# Fitting a minibinder to a methionine-rich surface

A helical methionine, its long and flexible side chain within reach of neighboring binder helices, marks this site on the YdeI/OmpD-associated family protein of Thermocaproicibacter melissae. Around it lie more methionines, other nonpolar residues and a few polar or charged groups.

The target sequence is: MMDDKKKSGAELPIGLMMSLAMNPDAMKNFSQLDDEKQSSVIRYIESANTGDEARTRIGDAVDELSKGNIQFFG

The starting minibinder has 81 residues: SRSRRIVLRMMREEAAKAGLNAESAMARAERSKSPTAKLILRYLRNFLKLPVAEWSPGEKRALRAAIGGLFRMLRPIFDAE

Predicted starting complex, target first:
């Protein structure tokens, strides 16, 4: 799985990285979150039990970030 | 490694489309005060570590598109600095 190929506590899941690379507003808003909020987004995505669940969570996070929402999912 | 060379070639090609040199853009992003530029640099560095030689053509196309998006985001950041 692409999402599992790079596991590090400090690194983003690859699916999130690729989705943010395609959404400038979401990328900007994510980059402006403090470390705790960025970690919460990452934990929300990494806690998914299946690849399909992970993809859904990434889409939800990116959609909310593109709108300027900083609330966490999960 | 072969995977790193594949990604570096993608980066050079995509940066050129955005009017940038991949290597100088990454060096400039490292010195930038923009959180977005620093995050873009982190992504590019992570992409260079991926084992893309084993990836499908579709996965490689998706990565190339992501790399292109990142360099397109860098250009206006640099222009504003």
């Amino acid at each position: 799985m692409m999402d599992d190929k790079k596991k590090s506590g400090a690194e983003l899941p690859i699916g999130l990285m690729m989705s943010l690379a395609m959404n400038p507003d979401a990328m900007k808003n994510f980059s402006q979150l403090d470390d705790e909020k960025q970690s919460s987004v990452i934990r929300y995505i990494e806690s998914a039990n299946t690849g399909d669940e992970a993809r859904t969570r990434i889409g939800d996070a990116v959609d909310e970030l593109s709108k300027g929402n900083i609330q966490f999912f999960g | 490694s072969r995977s790193r060379r594949i990604v570096l070639r993608m980066m050079r090609e995509e940066a050129a489309k955005a009017g940038l040199n991949a290597e100088s853009a990454m060096a400039r992003a490292e010195r930038s005060k923009s959180p977005t530029a620093k995050l873009i640099l982190r992504y590019l560095r992570n992409f260079l570590k991926l084992p893309v030689a084993e990836w499908s053509p579709g996965e490689k196309r998706a990565l190339r598109a992501a790399i292109g998006g990142l360099f397109r985001m860098l250009r206006p950041i640099f222009d504003a600095e």

All structures and outcomes here come from computational prediction rather than measurement, and real binding may differ. Each design is made from, and compared with, the parent sequence, meaning the best one so far.

## Helix 3 and its neighbors

What does T36H+L50Y do? Binder Thr36, in helix 3, hydrogen-bonds to target Ser31, and Leu50, in the following loop, touches target Ile14. Predicted stability is about unchanged, so the parent sequence stays. His36 meets target Met27 and Lys28 and makes a backbone hydrogen bond with Ser31, while Tyr50 reaches target Lys7, Ala10 and Ile14. Extra contacts need not improve a design.

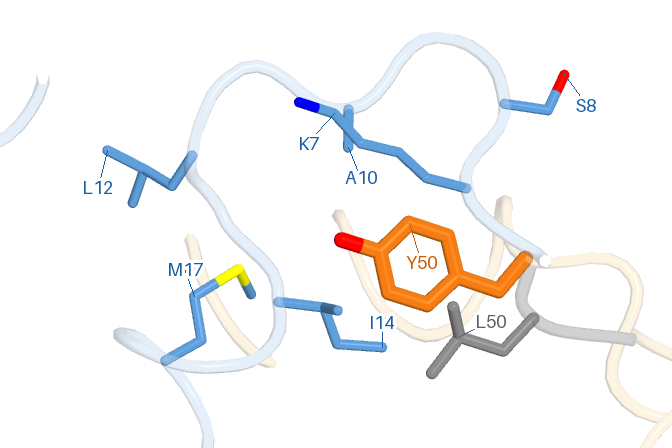
L50Y, with the old side chain gray, the new one orange, and target Lys7, Ala10, Ile14 and their neighbors blue. In every panel, a dashed line is a polar contact in that particular model; a bond that most other predictions lack is treated as absent in the text.

How does L39H+L50F fare? Binder Leu39 rests against target Met27, Phe30 and Ser31, and Leu50 against target Ile14. The calculation strongly disfavors the pair and finds no reliable binding arrangement. A polar histidine in largely nonpolar surroundings is a plausible cause, though neither replacement is tested alone.

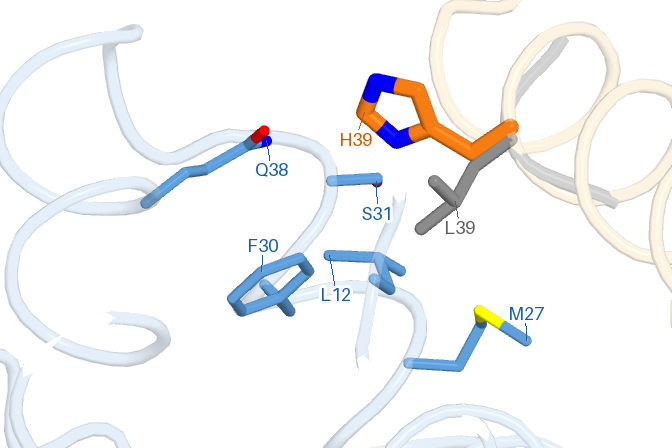
L39H laid onto the parent's pose, near target Met27, Phe30 and Ser31.

What follows from F47K+K49R? In helix 3, binder Phe47 touches target Met17, while Lys49 has no consistent partner. This design is predicted to destabilize the complex greatly, and its placement is uncertain. Trading a nonpolar ring for a charge beside methionine seems a likelier cause than exchanging one positive residue for another.

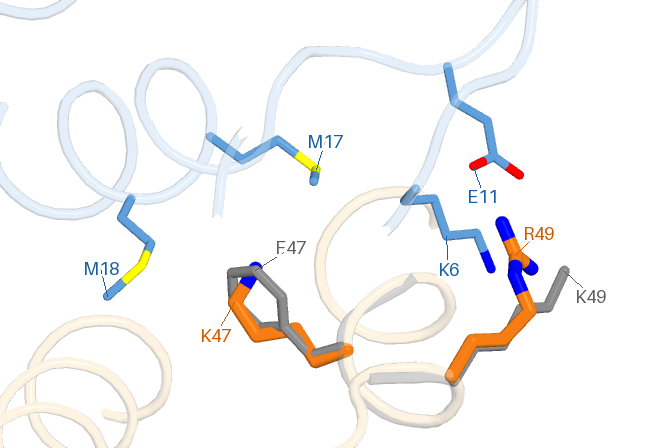
F47K+K49R overlaid on the parent's pose, with target Lys6, Glu11, Met17 and Met18.

Does K49N matter, given that binder Lys49 makes no lasting target contact? The calculation is essentially indifferent, and the parent sequence is kept. Asn49 also lacks a steady partner, suggesting that this position contributes little to the interface.

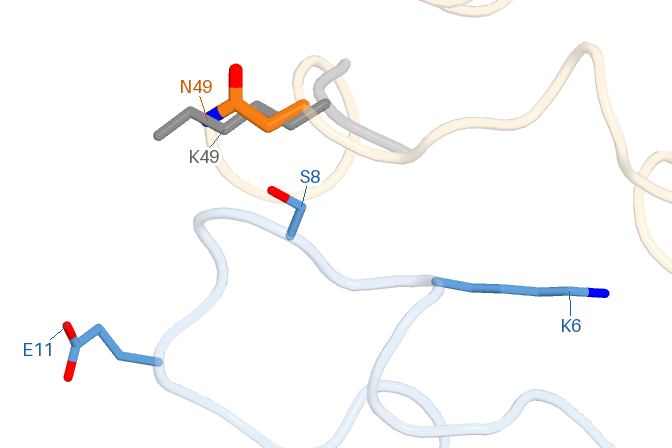
K49N with target Lys6, Ser8 and Glu11.

What about T36S+M73W? Binder Thr36 bonds to target Ser31, and Met73, in helix 4, lies against target Ala21, Pro24 and Met27. The combination is heavily disfavored, with no dependable pose. A rigid tryptophan may not fit where methionine can bend, although the serine could also contribute.

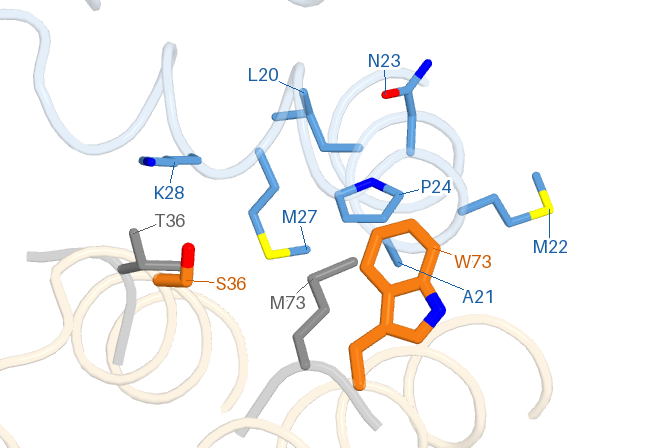
T36S+M73W with target Ala21, Pro24, Met27 and Lys28.

## The rim of the site

How does the complex respond to T36E+A66P? The replacements remove binder Thr36, the partner of target Ser31, and Ala66, which touches target Met18 from helix 4. Together they are predicted to stabilize the complex, and this design becomes the parent sequence. Glu36 lies against target Lys28, and Pro66 covers target Met22 as well as Met18. Complementary charge, broader nonpolar contact or both could explain the gain.

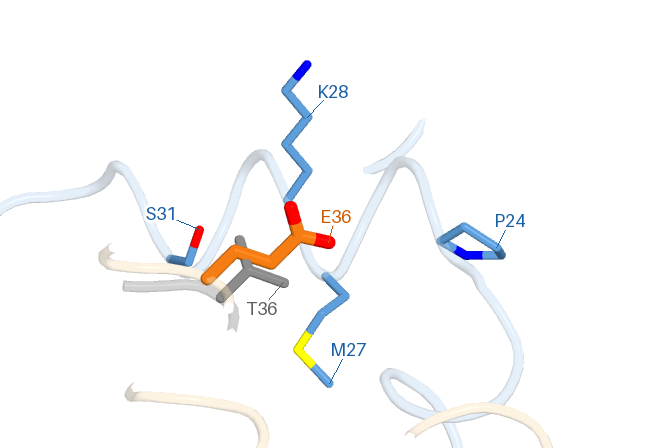
T36E beside target Pro24, Met27, Lys28 and Ser31.

What happens with R42K+N46Q in helix 3? Binder Arg42 touches target Leu12 and forms a salt bridge with Glu11, while Asn46 contacts target Ala10 and Met17. The calculation favors the pair, and both are carried forward. Lys42 has no steady contact in this model, but Gln46 hydrogen-bonds to target Glu11 and still touches Met17. Glutamine's longer reach may outweigh the lost salt bridge, though the two effects cannot be separated.

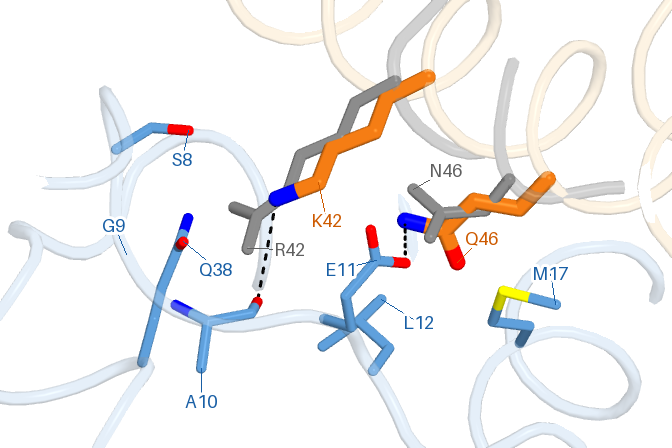
R42K+N46Q with target Ala10, Glu11, Leu12 and Met17.

What is the effect of L50G+W55I? Binder loop residues Leu50 and Trp55 both lean on target Ile14. The design is predicted to destabilize the complex and is set aside. Neither new residue holds a target contact, so the smaller residues probably leave Ile14 uncovered. Glycine may also loosen the loop.

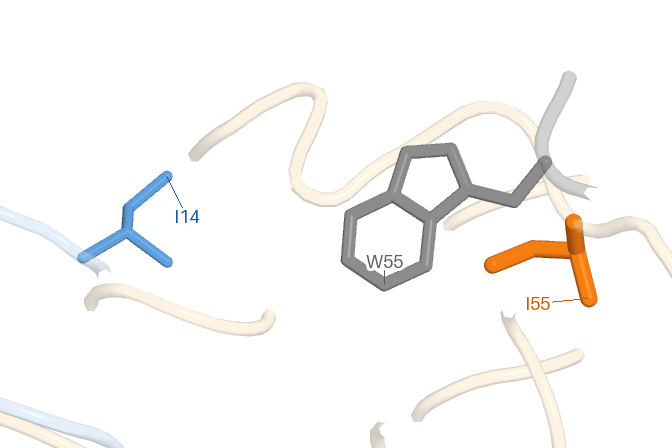
W55I beside target Ile14.

What does reversing a charge with E36K do? In the parent sequence, binder Glu36 sits against target Met27, Lys28 and Ser31. The replacement is strongly disfavored, and the binder cannot be placed with confidence. Repulsion from target Lys28 is a reasonable inference, since designs with threonine, histidine or glutamate here are all accommodated.

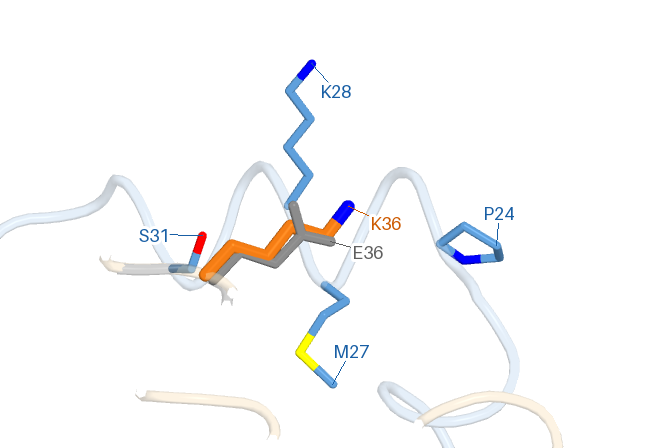
E36K laid onto the parent's pose, near target Met27, Lys28 and Ser31.

## The nonpolar center

How does L39Q compare? Binder Leu39 contacts target Met27, Phe30 and Ser31. A large destabilization is predicted. Gln39 keeps those neighbors and even adds a hydrogen bond to target Gln38, so the contacts alone do not explain the result. Burying a polar amide may cost more than the bond repays, which would also fit the earlier histidine design.

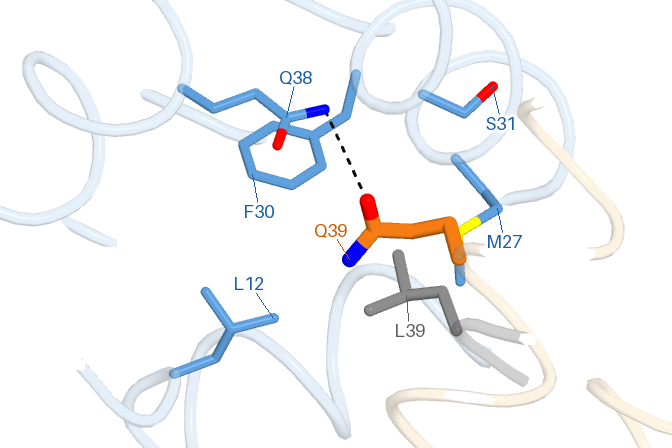
L39Q among target Met27, Phe30, Ser31 and Gln38.

What comes of L70F+M73N in helix 4? Binder Leu70 touches target Ala21, and Met73 spans target Ala21, Pro24 and Met27. The calculation disfavors this design by a wide margin. Phe70 adds contact with target Met27, but Asn73 only grazes its neighbors, the binder shifts, and Pro66 loses target Met22. Added bulk at 70 or lost nonpolar reach at 73 could be responsible.

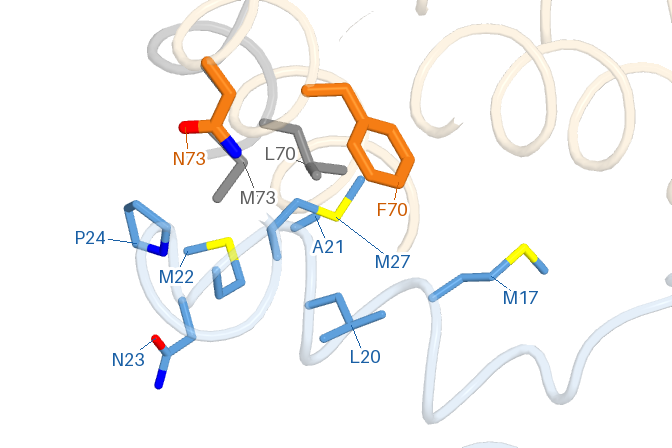
L70F+M73N with target Ala21, Met22, Pro24 and Met27.

What does F47L change? Binder Phe47 now touches target Met17 and Met18. Predicted stability stays about level, and the parent sequence retains phenylalanine. Leu47 keeps target Met17; elsewhere, binder Ile40 gains target Met27 and Gln46 bonds to the backbone of target Leu12, while Trp55 loses target Ile14. An aromatic ring appears unnecessary at 47.

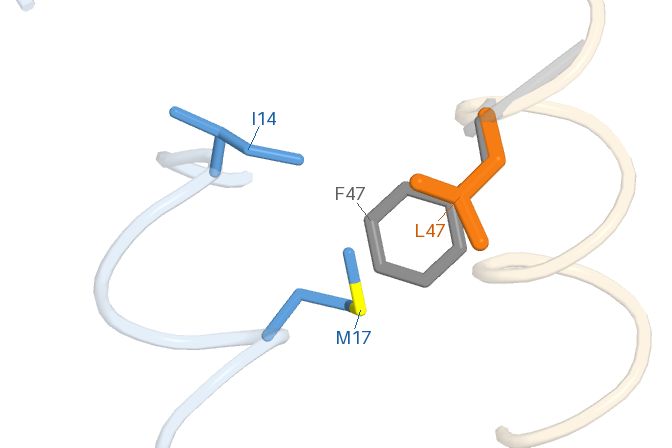
F47L near target Ile14 and Met17, with the old binder laid onto the new pose.

And L39V+F47W? Binder Leu39 covers target Met27, Phe30 and Ser31, and Phe47 covers target Met17 and Met18. The pair is disfavored by the calculation. Val39 reaches only target Ser31, whereas Trp47 keeps both methionines; binder Pro66 also loses target Met22. Valine may be too short, though tryptophan's bulk could share the blame.

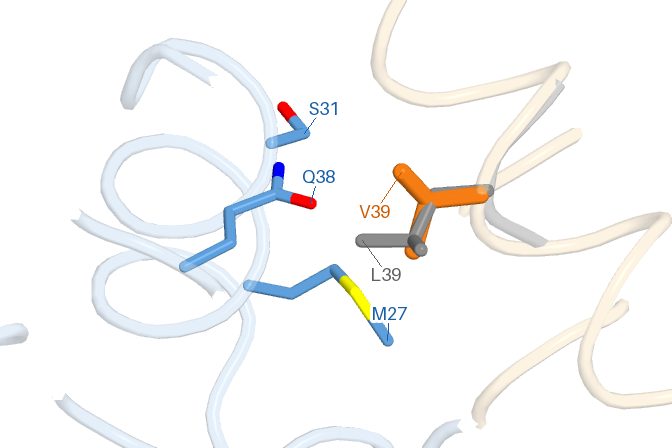
L39V near target Met27, Ser31 and Gln38, with the old binder laid onto the new pose.

Where does Y43K+Q46F lead? Binder Tyr43, in helix 3, nestles among target Leu12, Met17, Leu20 and Met27, while Gln46 bonds to target Glu11 and touches Met17. The design is predicted to destabilize the complex severely, and no trustworthy pose emerges. Placing a charge among nonpolar residues and removing a hydrogen-bonding amide are both plausible costs.

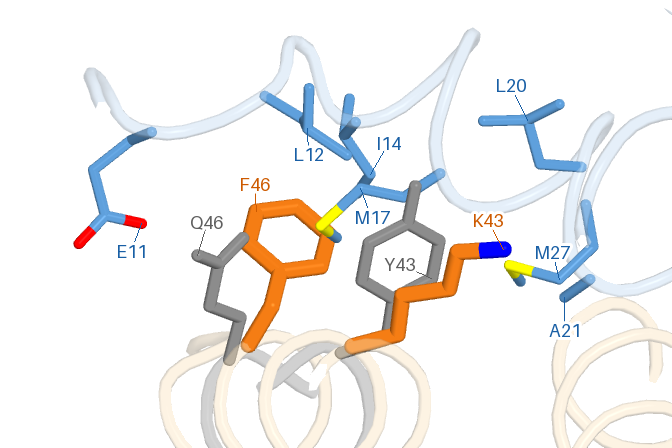
Y43K+Q46F overlaid on the parent's pose, with target Glu11, Leu12, Met17, Leu20 and Met27.

How does Y43H+M73W turn out? Binder Tyr43 and Met73 approach target Met27 from different helices, with Met73 also touching target Ala21 and Pro24. The calculation strongly disfavors the pair and leaves the pose unresolved. Both designs containing Trp73 fare poorly, which casts suspicion on its bulk, but His43 may also be too polar for its surroundings.

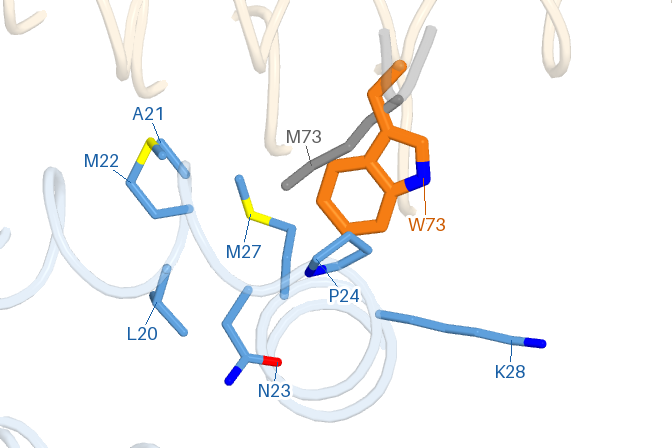
M73W with target Ala21, Pro24 and Met27.

What does Y43I do where binder Tyr43 meets target Leu12, Met17, Leu20 and Met27? It is predicted to stabilize the complex greatly and is carried forward. Ile43 keeps all of these neighbors except Leu20. Binder Ile40 now touches target Met27, and Gln46 hydrogen-bonds to the backbone of target Leu12. Those gains also appear with the neutral F47L, so they are unlikely to be the whole explanation. A compact, wholly nonpolar side chain may simply suit this patch better than tyrosine, lysine or histidine.

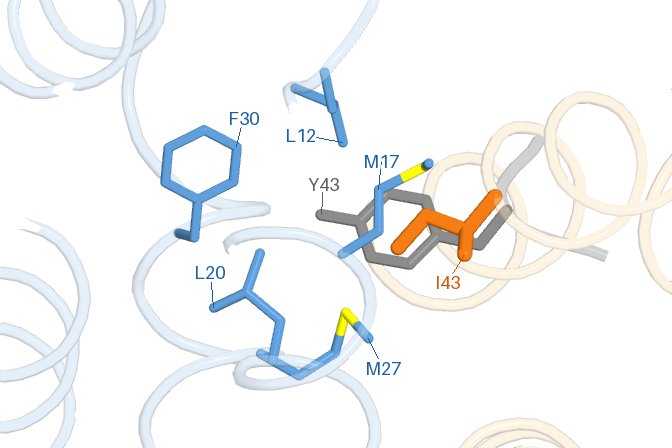
Y43I among target Leu12, Met17, Leu20, Met27 and Phe30.

## The whole interface

The best design, T36E+R42K+Y43I+N46Q+A66P, is strongly favored over the start and has a confidently predicted interface.

Its sequence is: SRSRRIVLRMMREEAAKAGLNAESAMARAERSKSPEAKLILKILRQFLKLPVAEWSPGEKRALRAPIGGLFRMLRPIFDAE

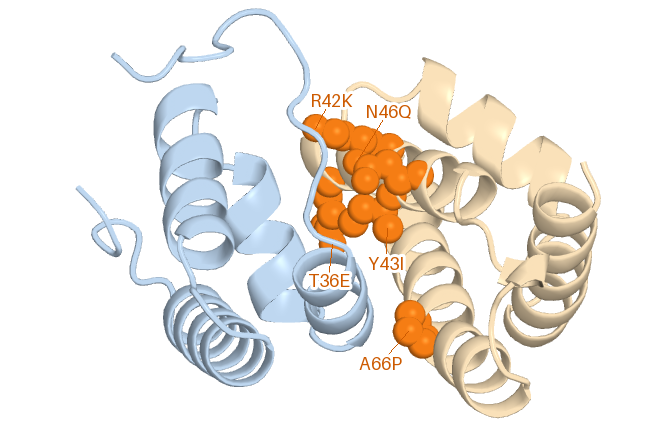
The final complex, with the target pale blue, the binder pale orange and side chains that differ from the start shown as orange spheres.

The predictions favor a nonpolar face on binder helix 3: leucine at 39 against target Met27 and Phe30, isoleucine at 43 against target Leu12, Met17 and Met27, and phenylalanine or leucine at 47 against target Met17. Binder Leu50 and Trp55 cover target Ile14, while Pro66, Leu70 and Met73 extend the nonpolar contact across target Met18, Met22, Ala21 and Pro24.

At the rim, the favored design places binder Glu36 beside target Lys28 and offers hydrogen bonds to the target's loop. In the final model, binder Lys42 and Gln46 bond to the backbone of target Ala10 and Leu12, respectively. These rim residues and Pro66 enter in pairs, so their individual benefits remain uncertain.

The predictions argue most directly against lysine at binder position 36 and a polar side chain at 39. Paired replacements also suggest avoiding a shorter residue at 39, positive charge at 43 or 47, shrinking 50 and 55 together, and a very bulky or short polar side chain at 73.